The target is SAV0488, a small UPF0213 family protein from Staphylococcus aureus. The site is largely helical, with a short stretch of strand and some loop residues alongside, and it offers a mixture of aromatic, aliphatic and charged side chains.

Target sequence: MDSHFVYIVKCSDGSLYTGYAKDVNARVEKHNRGQGAKYTKVRRPVHLVYQEMYETKSEALKREYEIKTYTRQKKLRLIKER

The binder is an antibody Fv, and its starting sequence is: VH: EVQLVESGGGLVQPGGSLRLSCAASGFTFSSAFMNWVRQAPGKGLEWVGQILNEIFLYWTHYAESVKGRFTISRDDSKNSLYLQMNSLKTEDTAVYYCARMSLLTPSDEDYWGQGTTVTVSS VL: DIVMTQTPLSLSVTPGQPASISCKSSQSRKMENGNSNLNWVLQKPGQSPQRLIYEVSNRDSGVPDRFSGSGSGTDFTLKISRVEAEDVGVYYCMQMGFTHTFGQGTKLEIK

Predicted structure:
């Protein structure tokens, strides 16, 4: 079984950033080294607050796009529903 | 210089089909999210749909008014965007614009073509 | 679908006077840090649309500083501090989300 993750990190300014990874912990470490994304580089440190697992990359990428279009309140509701 | 040039508009009867093309130059087309926007005579702008880039699997989204009848596609090797319109109705009569608009990087510039006219009439 | 409602739909202004256009969304558009993906687009007579303002208040390059955008949540405003002859056209607000929606447009004329 192949595992693909969509995740949300909370940034130093309290904002929420959504991404895709096969290894979420490694990706969060890359963000904190300043090697992840332009958005998170200037908002370090970041920490993981949410993730979802999918069997296919296609499902995960579509979900990433969808969550990136959410309002902050909708993201907060998603995180709370764990 | 950025250019978006639409073509393929014309007169068609209700129930007919038409395929629009948009030729792009002057920017990295393969990275862009591309959109179709239409404007009926004397009316406002209406978003028709979009197609995402290869990273997002060329995923398409449509306005409810055209779902099931219109299909957006792209050919990155030809820097071209397409709109296939089937089961056309008189209310589809409009100028159709090709547009580069980015949701995820809104500070990037938008680009619009000059439009092509579709007339659906008996 | 998110509905964008503009008022007024038509506006006739003496040159040099201010103008104000309201745009209301049917749902809150608050993204991170209070921002919203809310744009203002102008279509001058006989021309294609062009974006003036992105993310509520950011002017695109070449847009004069007499144009300003403001608002949050569901209520957004475009202001022109001193209307000039070249400002004639139809102004649209546009929300961008999973799908995108324009307001009905506001026609600005000089009297």
């Amino acid at each position: 079984m192949d595992s693909h993750f969509v995740y949300i990190v909370k940034c130093s300014d309290g904002s929420l950033y959504t991404g895709y990874a096969k290894d979420v912990n490694a990706r969060v470490e890359k963000h904190n080294r300043g090697q992840g994304a332009k958005y998170t580089k200037v908002r370090r440190p970041v920490h993981l607050v949410y993730q979802e697992m999918y069997e296919t990359k296609s499902e995960a990428l579509k979900r990433e796009y969808e969550i990136k279009t959410y309002t902050r309140q909708k993201k907060l509701r998603l995180i709370k529903e764990r | 210089e950025v250019q978006l040039v639409e073509s393929g508009g014309g007169l068609v009867q209700p129930g007919g089909s038409l395929r629009l093309s948009c030729a792009a130059s002057g920017f990295t087309f393969s990275s862009a999210f591309m959109n179709w926007v239409r404007q009926a005579p004397g009316k406002g702008l209406e978003w028709v749909g979009q197609i995402l880039n290869e990273i997002f699997l060329y995923w398409t989204h449509y306005a409810e008014s055209v779902k099931g009848r219109f299909t957006i596609s792209r050919d990155d090797s030809k820097n071209s965007l397409y709109l296939q319109m089937n089961s056309l109705k008189t209310e589809d009569t409009a100028v159709y614009y090709c547009a580069r608009m980015s949701l995820l990087t809104p500070s990037d510039e938008d680009y619009w073509g000059q439009g092509t006219t579709v007339t659906v009439s008996s | 679908d998110i509905v964008m409602t503009q008022t007024p739909l038509s506006l006739s202004v003496t040159p040099g006077q201010p103008a104000s256009i309201s745009c209301k969304s049917s749902q809150s558009r608050k993204m991170e840090n209070g921002n919203s993906n809310l744009n203002w687009v102008l279509q001058k007579p006989g021309q294609s649309p062009q974006r003036l303002i992105y993310e509520v208040s950011n002017r695109d390059s070449g847009v004069p500083d007499r144009f300003s955008g403001s608002g949050s949540g569901t209520d957004f405003t475009l202001k022109i501090s001193r209307v000039e002859a070249e400002d004639v056209g139809v102004y649209y607000c546009m929300q961008m989300g999973f799908t995108h929606t324009f307001g009905q447009g506001t026609k600005l004329e000089i009297k």

Every structure and binding outcome here comes from computation, not from experiment. Numbering runs sequentially along each chain rather than by an antibody scheme. Binder residues are marked heavy or light, and unmarked residues belong to the target.

At the start, target Y65 is surrounded by heavy F33, L52, F56, W59, H61 and L103 and light F98, and it hydrogen bonds to heavy Q50. Light CDR-L1 lies along target T69 to R72 and reaches S15, L16 and K75. Each mutant is made from, and compared with, the best design so far, called the working design.

What happens when heavy W59T puts a small polar residue in place of a CDR-H2 tryptophan?

Result: Predicted binding is sharply reduced. The tryptophan lies against target K62 and Y65, whereas the mutant cannot be placed on the target reliably. Losing a broad nonpolar surface is a plausible cause.

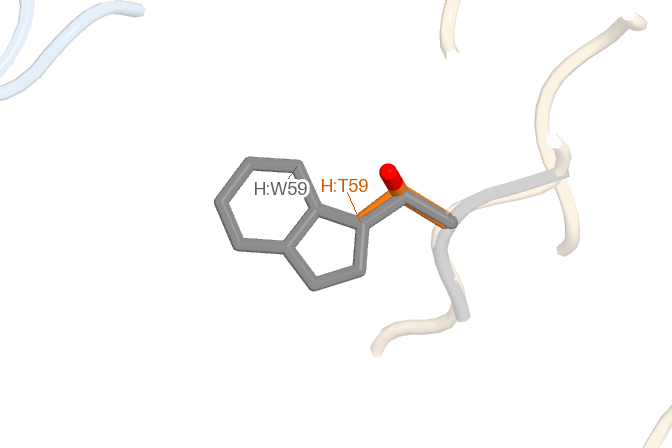
Heavy W59T, with the old binder laid onto the new pose, shows the old side chain in gray and the new in orange; target residues, blue in the close-ups, are too distant to appear here. These views use one predicted model apiece and draw its polar contacts as dashes; only those that persist from model to model count as bonds in the text.

How does the design respond to heavy L103W, which enlarges a side chain in CDR-H3?

Result: It is predicted to bind far worse. The leucine touches target Y65 and T69, and with tryptophan the modelled arrangement becomes uncertain. The bulky indole may simply not fit against this part of the helix.

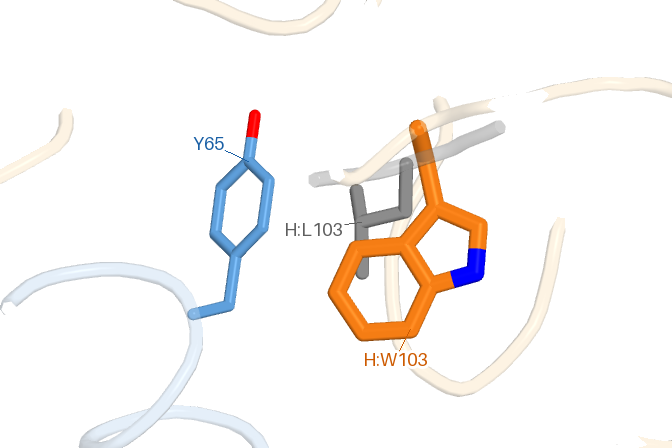
Heavy L103W is shown with target Y65, the old binder overlaid on the new pose.

What does one added hydroxyl do, in heavy F56Y?

Result: Predicted binding is improved, and this mutant becomes the working design. The CDR-H2 phenylalanine rests on target Y65, and tyrosine keeps that contact while also reaching E64. Elsewhere, light N33 gains a hydrogen bond to target Y39. A ring with a polar tip seems to suit a spot where an aromatic residue adjoins an acidic one.

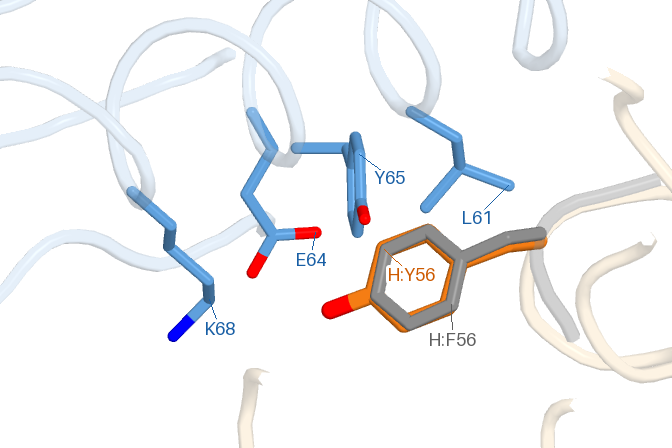
Heavy F56Y appears beside target L61, E64, Y65 and K68.

Suppose heavy L104Y in CDR-H3 is paired with light F98N in CDR-L3: what follows?

Result: Predicted affinity falls steeply. Beforehand, heavy L104 meets target Y65 and K68, and light F98 meets Y65 and E66; afterward, no dependable model of the complex emerges. Crowding at the first position or lost nonpolar surface at the second could be responsible, and the pair does not separate them.

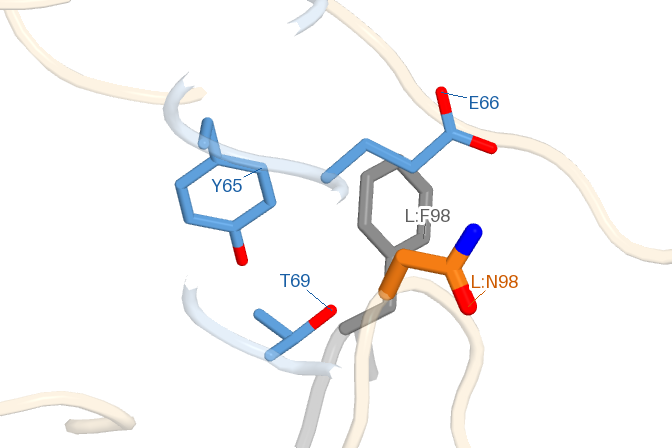
Light F98N is drawn with target Y65, E66 and T69.

And what of heavy I55Y in CDR-H2 together with light R29L in CDR-L1?

Result: The mutant scores slightly above the working design, so both mutations are carried forward. Heavy I55 only grazes target L61, whereas the tyrosine settles against it. Light R29 brushes T69 and T71, and the leucine brushes T71 alone. Heavy Y56 also gains contact with L61 and a hydrogen bond to E64, while heavy L103 loses Y65 and light M31 loses T69. Fuller coverage of L61 may explain the small gain, though neither mutation can be credited alone.

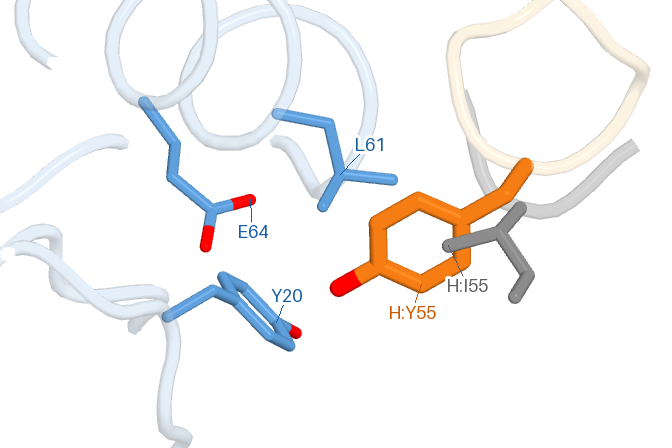
Heavy I55Y is shown near target Y20, L61 and E64.

What happens if light E32D keeps the negative charge in CDR-L1 but shortens the side chain?

Result: Predicted binding is reduced. The glutamate forms salt bridges with target R72 and K75, hydrogen bonds to the backbone of L16, and nestles against S15, L16 and R72. Aspartate touches L16 and K75 and keeps only the K75 salt bridge. The hydrogen bonds from heavy Y56 to E64 and light N33 to Y39 disappear too. Apparently the charge needs glutamate's extra methylene to reach all its partners.

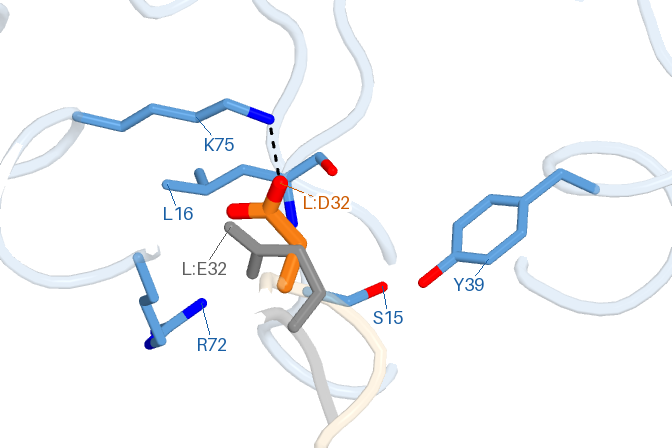
Light E32D appears among target S15, L16, Y39, R72 and K75.

Where would you place heavy W59M, which exchanges a rigid ring system for a flexible chain?

Result: Predicted binding is essentially unchanged, and the working design keeps tryptophan. Methionine holds on to target K62 and trades Y65 for L61. Around it, heavy Y56 shifts its packing from L61 to E64, heavy L103 moves from T69 to Y65, and light M31 regains T69. This suggests that a long nonpolar side chain can serve here without being aromatic.

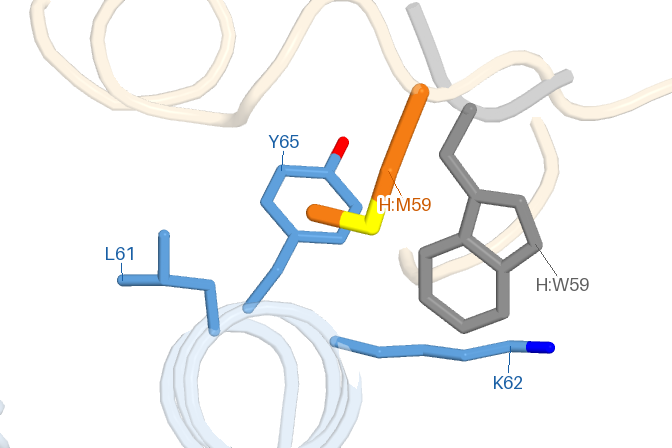
Heavy W59M is drawn with target L61, K62 and Y65.

What comes of light E32Y, an aromatic residue in place of an acidic one?

Result: The mutation is predicted to be severely damaging. The mutant has no trustworthy placement, so its contacts cannot be read. Neutral tyrosine cannot reproduce glutamate's salt bridges to target R72 and K75, and its ring may sit poorly by the L16 backbone.

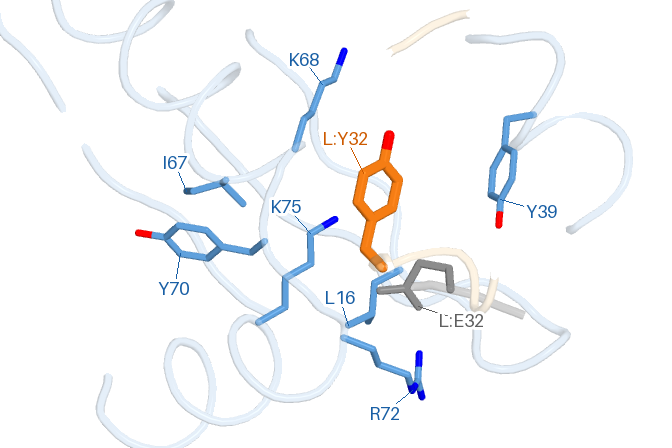
Light E32Y is shown with target residues including L16, Y39, R72 and K75.

How does heavy W59T fare in the present working design when light F98L accompanies it?

Result: The pair is predicted to bind worse. Heavy T59 retains target K62 but not Y65, while light L98 touches Y65 and E66 as the phenylalanine does. Heavy Q50 loses its hydrogen bond to Y65 and heavy Y56 lets go of L61 and E64, although light M31 picks up T69. Threonine is the natural suspect, given its effect alone. This drop is milder, but the background differs, so it does not show that leucine helps.

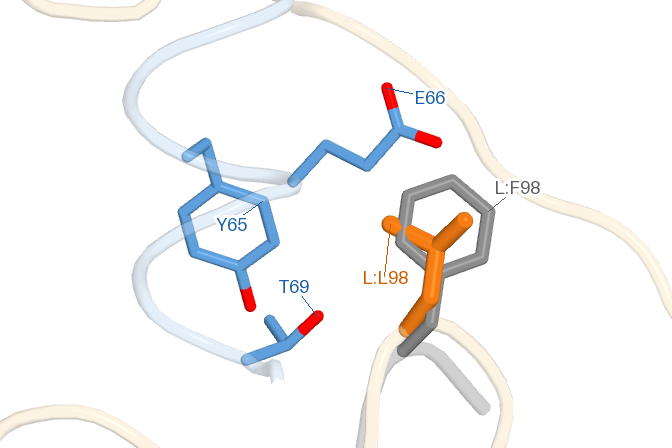
Light F98L appears beside target Y65, E66 and T69.

What would you expect from heavy Y56L, which makes this position aliphatic?

Result: Predicted affinity falls a long way. Tyrosine spans target L61 and Y65 and hydrogen bonds to E64, while the leucine mutant finds no convincing fit. Since the starting phenylalanine supports a modelled interface without a hydroxyl, the missing ring is probably the larger problem.

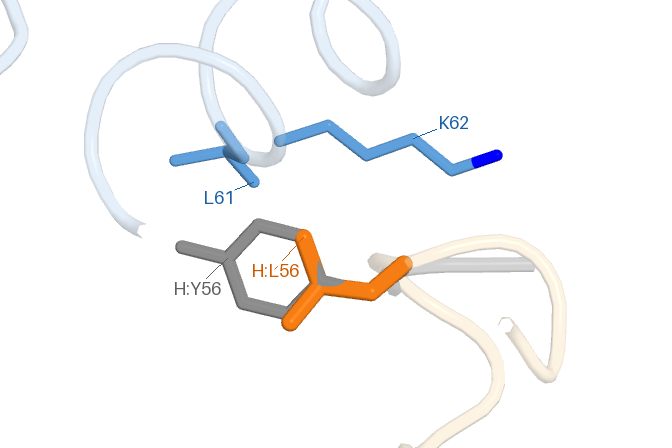
Heavy Y56L is drawn with target L61 and K62, the old binder superposed on the new pose.

Heavy W59D sets a negative charge beside target K62, so which way does the prediction go?

Result: The mutant scores below the working design. Aspartate does form a salt bridge with K62, but the contact with Y65 is lost, and the hydrogen bond to E64 passes from heavy Y56 to heavy Y55. Methionine also gives up Y65 and is tolerated, so the likelier cost is lost nonpolar bulk, along with the price of stripping water from a charge.

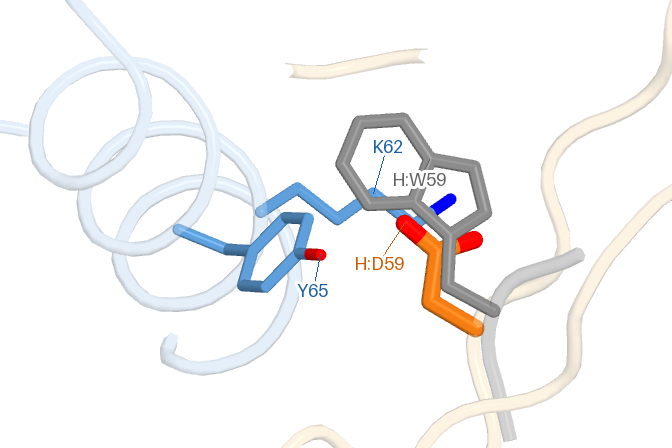
Heavy W59D is shown with target K62 and Y65.

What about heavy Y56T, which carries a hydroxyl on a shorter side chain?

Result: Predicted binding is greatly reduced. Threonine touches target K62 instead of L61, Y65 and E64. Heavy Y55 gains contact with K57 and backbone hydrogen bonds to S58, but heavy H61 loses Y65, heavy L103 loses T69 and light M31 loses T71. The interface appears to shift without the ring, and a hydroxyl alone seems no substitute.

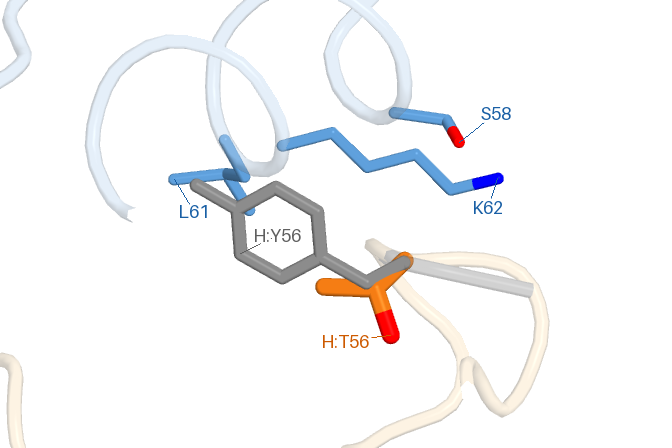
Heavy Y56T appears with target S58, L61 and K62, the old binder laid over the new pose.

How do heavy L57N in CDR-H2 and light E32W behave together?

Result: They are predicted to be strongly damaging. Heavy L57 leans on target S58 and L61, whereas asparagine offers just a hydrogen bond to S58. Light W32 contacts L16, Y17, Y39 and K75 and makes a main-chain hydrogen bond with L16, but both salt bridges are gone, as is the hydrogen bond from light N33 to Y39. The lost charge fits the other results at light position 32, though asparagine's share is unknown.

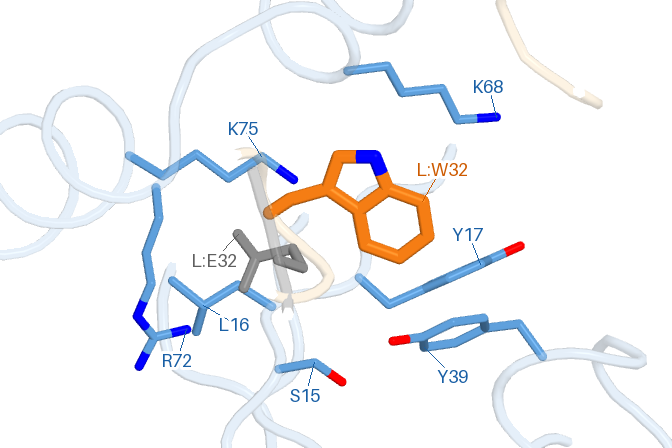
Light E32W is drawn with target residues including L16, Y17, Y39, R72 and K75.

What difference does it make when heavy L57I moves a branch in the side chain?

Result: Predicted affinity rises slightly, and the mutation joins the working design. Isoleucine touches target S58 and L61 just as leucine does. Farther away, heavy L103 exchanges T69 for Y65, and light M31 exchanges T71 for T69. These contacts do not clearly explain the gain.

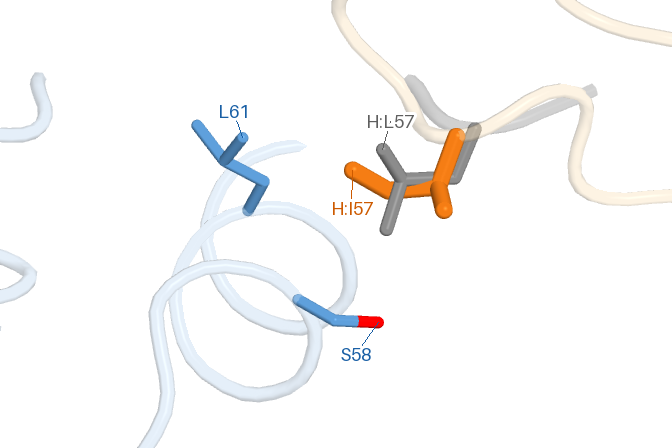
Heavy L57I is shown beside target S58 and L61.

What happens when heavy W59Q is combined with light E32F?

Result: The mutant scores far below the working design. Heavy Q59 keeps target K62 and loses Y65. Light F32 lies against S15, L16, R72 and L76, without glutamate's salt bridges or its hydrogen bond to the backbone. Among other shifts, heavy Y56 gains a hydrogen bond to K68 but leaves L61, and light N33 loses its bond to Y39. Either mutation could contribute, one by giving up nonpolar surface and the other by giving up charge.

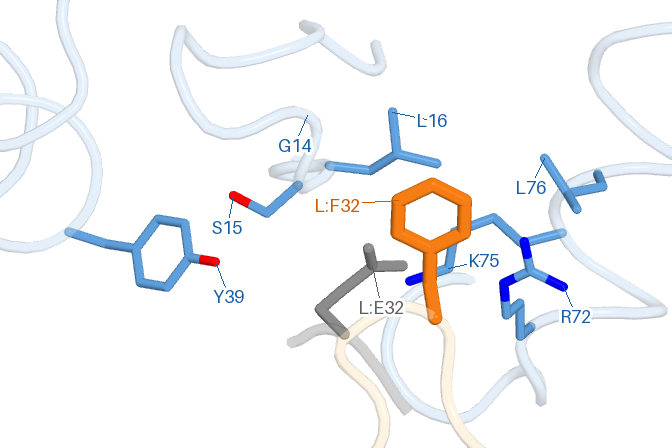
Light E32F appears with target residues including S15, L16, R72, K75 and L76.

The best design overall carries heavy I55Y, F56Y and L57I with light R29L, and it is predicted to bind far better than the start.

Its sequence is: VH: EVQLVESGGGLVQPGGSLRLSCAASGFTFSSAFMNWVRQAPGKGLEWVGQILNEYYIYWTHYAESVKGRFTISRDDSKNSLYLQMNSLKTEDTAVYYCARMSLLTPSDEDYWGQGTTVTVSS VL: DIVMTQTPLSLSVTPGQPASISCKSSQSLKMENGNSNLNWVLQKPGQSPQRLIYEVSNRDSGVPDRFSGSGSGTDFTLKISRVEAEDVGVYYCMQMGFTHTFGQGTKLEIK

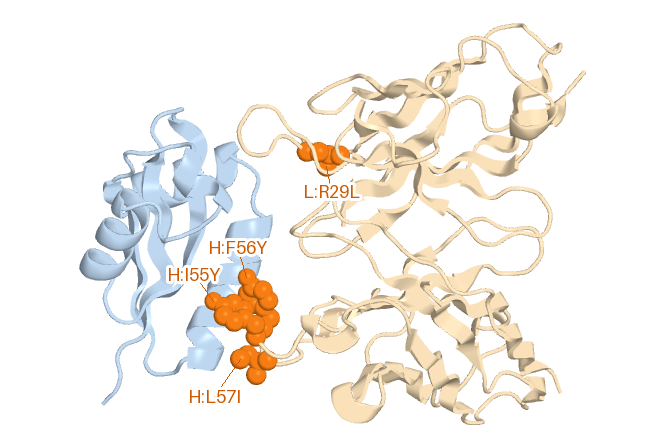
The whole final complex shows the target in pale blue and the binder in pale orange, with side chains that differ from the start as orange spheres.

So what does this target want from a binder? The predictions favor a largely nonpolar enclosure for target Y65, built from heavy F33, L52, Y56, W59, H61, L103 and L104 and light F98, with a hydrogen bond from heavy Q50. Heavy position 56 does best with an aromatic ring, tyrosine ahead of phenylalanine. Heavy position 59 suits a large nonpolar residue, either tryptophan or methionine. Over target L61, isoleucine has a slight edge on leucine at heavy position 57, and heavy Y55 adds coverage, though its benefit is seen only alongside light L29.

At the basic patch, the predictions favor glutamate at light position 32, with the charge and length to join target R72, K75 and the L16 backbone. Beside it, light K30 bonds to R72 through the main chain, light M31 covers T69 and Y70, and light N33 hydrogen bonds to Y39.

They disfavor shortening that glutamate or making it aromatic, removing the ring at heavy position 56, placing small polar or acidic residues at heavy position 59, and putting tryptophan at heavy position 103. Heavy L104Y with light F98N is disfavored as a pair. In these models, a new salt bridge or hydrogen bond is worth having only if it outweighs the contacts it displaces.